Designing a minibinder against a HigA family antidote protein

The binder covers a surface formed by helices and neighboring loops of the target, an addiction module antidote protein of the HigA family from Gammaproteobacteria. This surface mixes hydrophobic side chains with aspartates and arginines. Every structure and outcome here is a prediction, and none rests on a binding measurement.

Target sequence: MASFKRTRQPVHPGRIFRDDVLDELKISITRAASMLGISRKHLSKFVNEDTDCSPEMAHRLAKATNTSVASWMNMQNSLNIWREENNANNFEEIEPFDFALTV

The starting design is a helical minibinder of 89 residues: SRPNPIPVLLLLYQIGIDKKEAHKMEKEIQEIAEKSGGKLADKEVIIIGLEQYAAKLKAAGSDDAPDAEDVEKNVEVIKAELAAEKAAQ

Structure prediction before any mutation:
């Protein structure tokens, strides 16, 4: 019954989109941003891993790639969980709530 | 027609397959789908591909790939989902 962490950082959704969609289809950042209905600046930050995949971005990506919103959100969630489980701050000051005391 | 590789790649990345191996596996999975003539569901094709990958890991004893046991666990989850879908028909 091992509970375990992934040993490697999951791939950022923006890197997947850049490498597996834009580069493969030879679509520029400028054209892709127009096709997605977002600013070039916003897409550039996303593919450079400077902003995370929001639910709205996941929906736009899912529409554009004929995939599900869940697929993109699951990748972002895996990354979020990994980052937090590898956080140096363990919140040792927080004591678990004691549900037995409220009876 | 050319199948969309992105749904398969996203699943492979989610279970921890690295980029090089994921692209190789995606091509193999698409070949399995083509040979089936469309008779296998998407999950069935992915299961076959993942089982082949796990077998390769066991045979090679690779240190740099996901553990074959972890891949087999993920295959069992996908199989359970497929069985539930079929039972609901």

The binder's first helix lays Ile6, Pro7, Leu9, Leu10, Tyr13 and Gln14 against the target. Asn4 in the preceding loop, Lys19 and His23 in the second helix, and Asp64 in the fourth add polar contacts. All substitutions are in the binder.

The variant D64Y/D70N scores level with the starting design, which is retained. Both positions lie in the fourth helix. The backbone of Asp64 hydrogen bonds to target Arg8, and Asp70 grazes target Phe4. In the variant the binder shifts, and neither new residue keeps a steady contact, which suggests that the bond to Arg8 is dispensable.

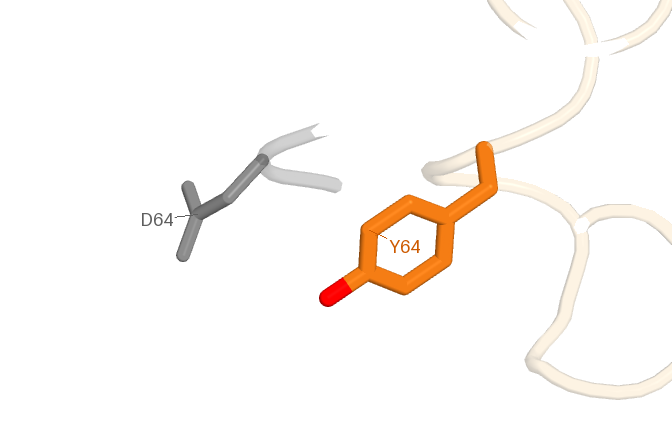
D64Y, with the old binder laid onto the new pose, the old side chain gray and the new one orange; target residues are blue in close-ups, but none is near enough to draw here. Throughout, dashed lines are the polar contacts of just the one model drawn; the text goes by what most predictions agree on, which may be fewer bonds.

L10Y/Y13K, in the first helix, scores far below the starting design. Leu10 sits against target Ile16, Ser71 and Trp72. Tyr13 covers target Ile16, Asp20 and Met75, and hydrogen bonds to Asp20 and, through its backbone, Arg6. The variant cannot be placed reliably on the target. Crowding at position 10 or a charge near hydrophobic groups at position 13 could each be responsible.

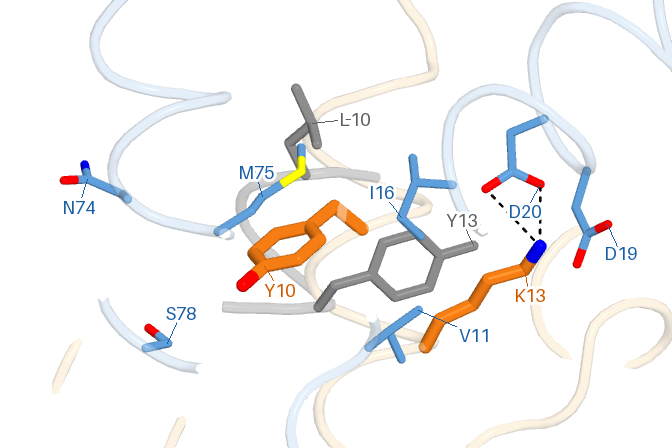
L10Y/Y13K beside target residues including Ile16, Asp20 and Met75.

The single substitution N4V is computed to be strongly unfavorable and is dropped. Asn4, in the loop before the first helix, hydrogen bonds to the backbone of target Thr65. A valine side chain cannot make that bond, and no dependable model of the complex emerges. The asparagine probably anchors this end of the helix.

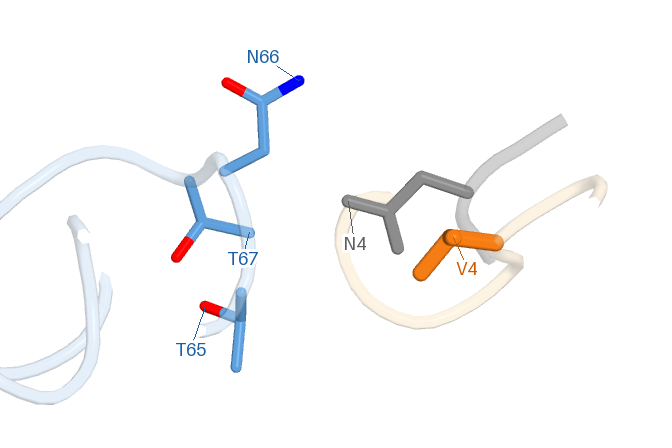
N4V beside target Thr65, Asn66 and Thr67.

Q14N/H23R scores above the starting design and becomes the best design so far. Gln14 uses its own backbone to bond to target Arg6, whereas the shorter Asn14 hydrogen bonds to the backbone of target Ser71 and Met75 and rests against Asn74. In the second helix, Arg23 replaces histidine's hydrogen bond to target Asp20 with a salt bridge and also bonds to the backbone of Asp19. Binder Leu10 meanwhile trades target Ile16 for Met75. Either substitution could supply the gain, and both are carried forward.

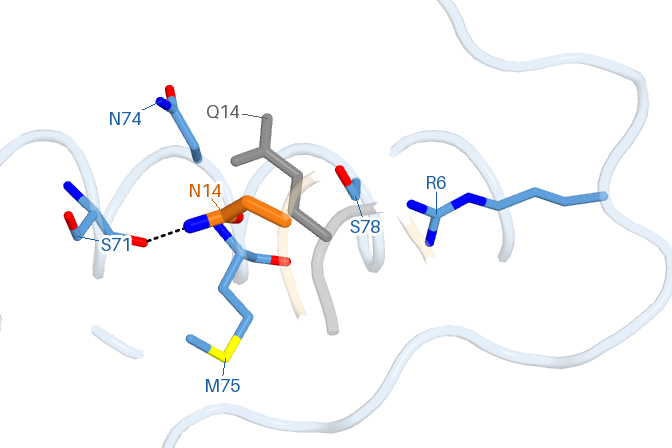
Q14N among target Arg6, Ser71, Asn74, Met75 and Ser78.

With L9G/K19W, the binder scores far below the best design so far. Leu9 in the first helix leans on target Asp20, and Lys19 in the second forms a salt bridge with target Asp19. The variant has no well-defined position on the target. Glycine removes packing and tends to loosen a helix, while tryptophan swaps a charge for bulk, so either may contribute.

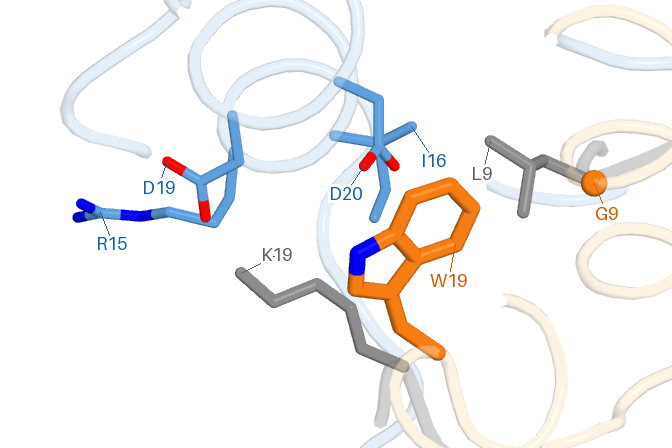
L9G/K19W laid onto the earlier design's pose, with target Arg15, Ile16, Asp19 and Asp20.

N14G is computed to be highly unfavorable, so Asn14 stays. Glycine removes the side chain that touches target Asn74 and bonds to the backbone of Ser71 and Met75, and the modelled complex becomes uncertain. Those hydrogen bonds probably help position the first helix, although glycine's flexibility may add to the cost.

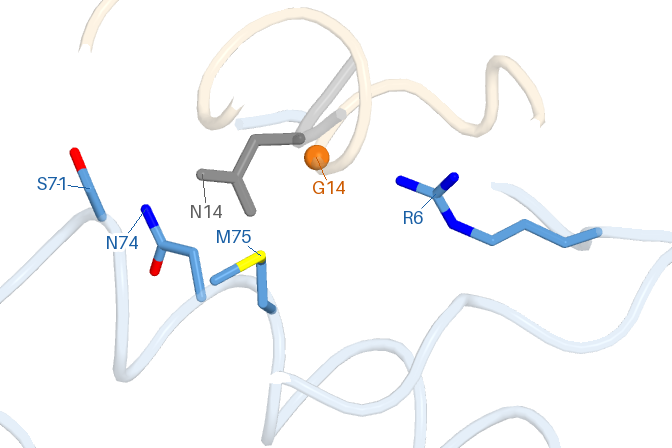
N14G with target Arg6, Ser71, Asn74 and Met75.

Y13H/K19D scores about the same as the best design so far and is not adopted. Here Tyr13 contacts target Val11, Ile16 and Asp20, hydrogen bonding to the last. His13 gives up Asp20 but packs against Val11, Ile16 and Met75, with a backbone bond to Arg6. The binder's new Asp19 loses the salt bridge and only brushes target Ile16. Elsewhere, binder Asp18 gains a salt bridge with target Arg8, and binder Arg23 loses its bond to the target backbone. These changes may offset one another.

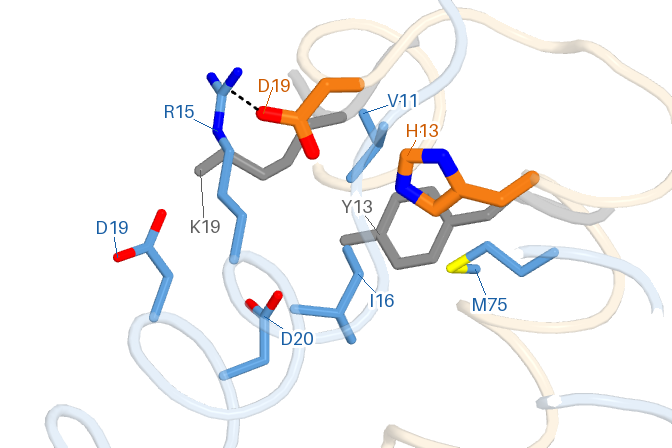
Y13H/K19D with target Val11, Arg15, Ile16, Asp19, Asp20 and Met75.

The pair L10V/D18L scores far below the best design so far. Leu10 touches target Thr67, Ser71, Trp72 and Met75, and Val10 keeps all but Thr67. Loop position 18 only skims target Arg8, before and after. Valine's shorter reach and poorer fit to a helix may matter, as may the lost charge at 18, but so small a contact change does not fully explain so large a drop.

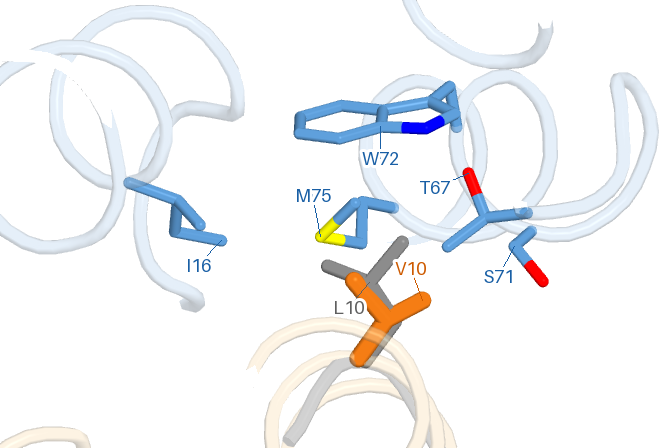
L10V among target Ile16, Thr67, Ser71, Trp72 and Met75.

R23H/D67L is computed to be favorable, and both substitutions are kept. Position 23 returns to histidine, exchanging arginine's salt bridge and backbone contact for a hydrogen bond to target Asp20. Position 67, in the fourth helix, has no stable contact as either aspartate or leucine. The contacts leave the gain unexplained, though arginine is evidently not required.

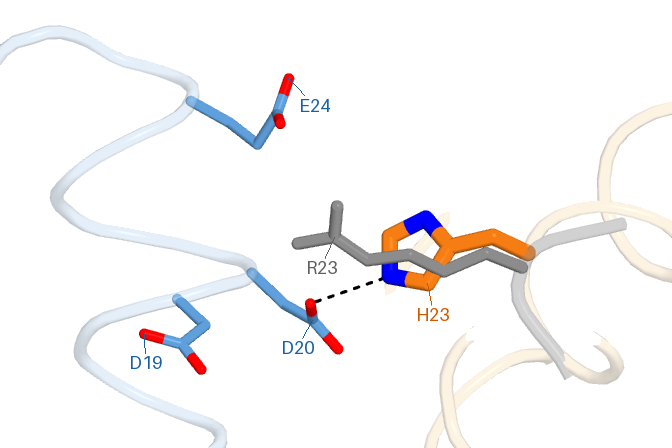
R23H near target Asp19, Asp20 and Glu24.

On its own, D70N scores above the best design so far and is carried forward. Asp70 has no lasting contact, whereas Asn70 lies against target Phe4. A neutral amide is plausibly easier to hold beside an aromatic ring than a carboxylate, which prefers water. The same substitution brings no gain in D64Y/D70N, so its effect seems to depend on the rest of the binder.

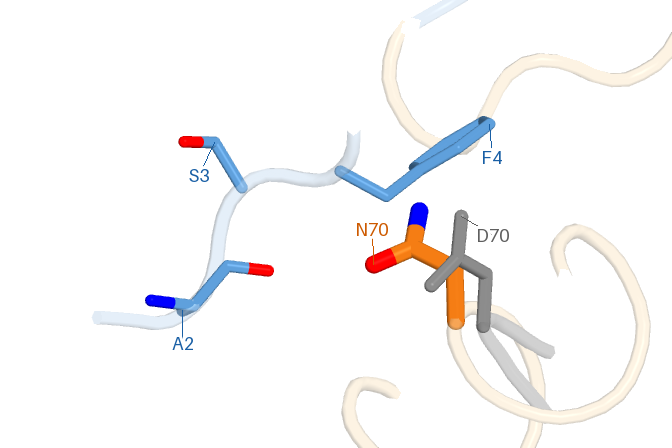
D70N near target Ala2, Ser3 and Phe4.

I6L/A60S is computed to be roughly neutral, leaving the best design so far unchanged. Ile6 in the first helix meets target Asp20, Val21 and Thr67, and Leu6 exchanges Asp20 for Thr65. Position 60, in the third helix, makes no consistent contact in either form. The patch around target Val21 appears to accept either aliphatic shape.

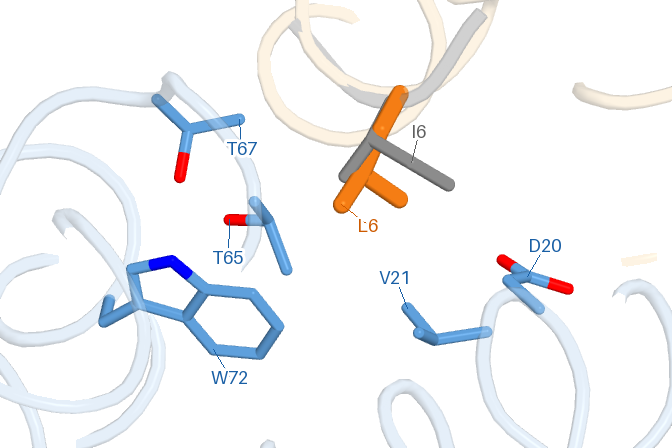
I6L with target Asp20, Val21, Thr65, Thr67 and Trp72.

L10R/K19G scores far below the best design so far. It removes both the leucine nestled among target Thr67, Ser71, Trp72 and Met75 and the lysine that pairs with target Asp19, close to the like charge of Arg15. No convincing arrangement of the complex remains. Burying arginine in a largely hydrophobic site is a likely cost, but it cannot be separated from that of glycine in the second helix.

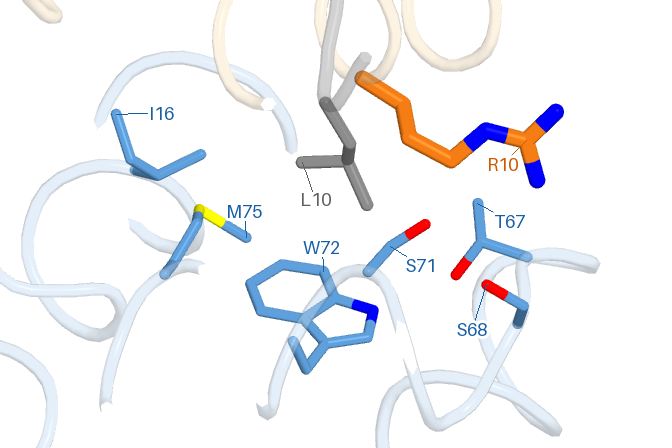
L10R among target residues including Thr67, Ser71, Trp72 and Met75.

In the first helix, N14L/I15V is computed to be strongly unfavorable and is set aside. Asn14 bonds to the target backbone at Ser71 and Met75, while Ile15 only grazes target Phe4 and Arg6. The variant's placement is unreliable. Leucine favors helices but, like glycine, offers no side-chain hydrogen bonds. Loss of the amide would explain both results, although I15V may share the responsibility here.

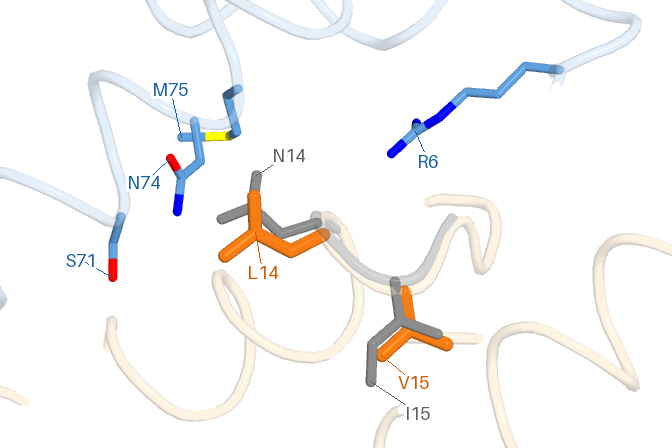
N14L/I15V laid onto the earlier design's pose, with target Arg6, Ser71, Asn74 and Met75.

P7A scores above the best design so far and takes its place. Pro7 rests on target Thr67, which Ala7 scarcely reaches, but binder Asn4 gains a hydrogen bond to the backbone of target Asn66. Removing the rigid proline ring may let the start of the first helix and its loop settle into better geometry.

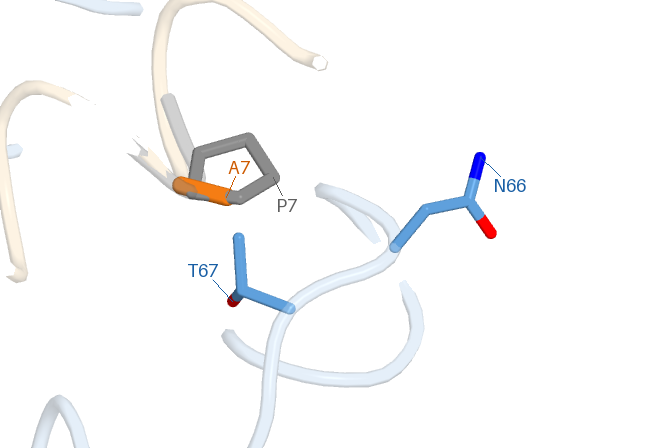
P7A beside target Asn66 and Thr67.

Y13Q/D18E is computed to be unfavorable and is not kept. Tyr13 spans target Ile16, Asp20 and Met75 and hydrogen bonds to Asp20 and Arg6, whereas Gln13 retains only the Ile16 contact. In the loop, where Asp18 has no steady partner, Glu18 forms a salt bridge with target Arg8. Packing against target Met75 also passes from binder Leu10 to Asn14. The new ion pair may be too little to make up for the lost ring.

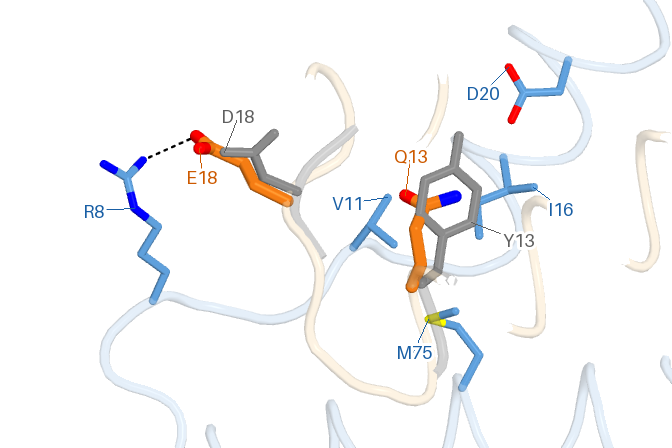
Y13Q/D18E with target Arg8, Val11, Ile16, Asp20 and Met75.

D18E alone scores level with the best design so far, and Asp18 stays. The longer glutamate reaches target Arg8, here packing against it without a salt bridge. Since this substitution is neutral by itself, Y13Q is the likely source of the preceding loss.

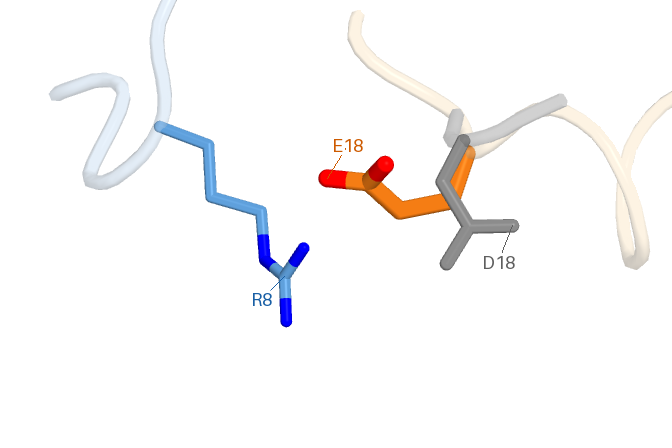
D18E beside target Arg8.

The overall best design carries P7A/Q14N/D67L/D70N and scores far above the start, with a confidently predicted interface in which binder Leu67 joins Asn70 against target Phe4.

Final sequence: SRPNPIAVLLLLYNIGIDKKEAHKMEKEIQEIAEKSGGKLADKEVIIIGLEQYAAKLKAAGSDDAPLAENVEKNVEVIKAELAAEKAAQ

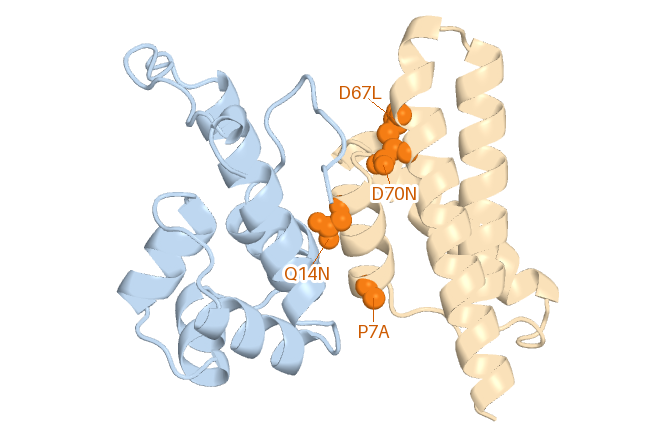
The whole final complex, with the target pale blue, the binder pale orange and side chains that differ from the start as orange spheres.

For this target, the predictions favor a helix with a hydrophobic center and an asparagine near each end bonding to the target backbone. Binder Asn4 reaches target Thr65 and Asn66, and Asn14 reaches Ser71 and Met75. Between them, leucine at 10 fits against target Trp72 and Met75, and a ring at 13 covers Ile16, with tyrosine retained and histidine tolerated alongside K19D. Position 6 takes isoleucine or leucine, and position 7 does better with alanine than proline.

Around this core, the favored design sets Leu9 and His23 against target Asp20, Lys19 against target Asp19, and uncharged residues at 67 and 70 beside target Phe4. The peripheral salt bridges appear replaceable. The predictions argue against removing either anchoring asparagine or the ring at 13. Less certainly, because the evidence comes from paired substitutions, they also disfavor changing the size or charge of position 10 and placing glycine at 9 or 19.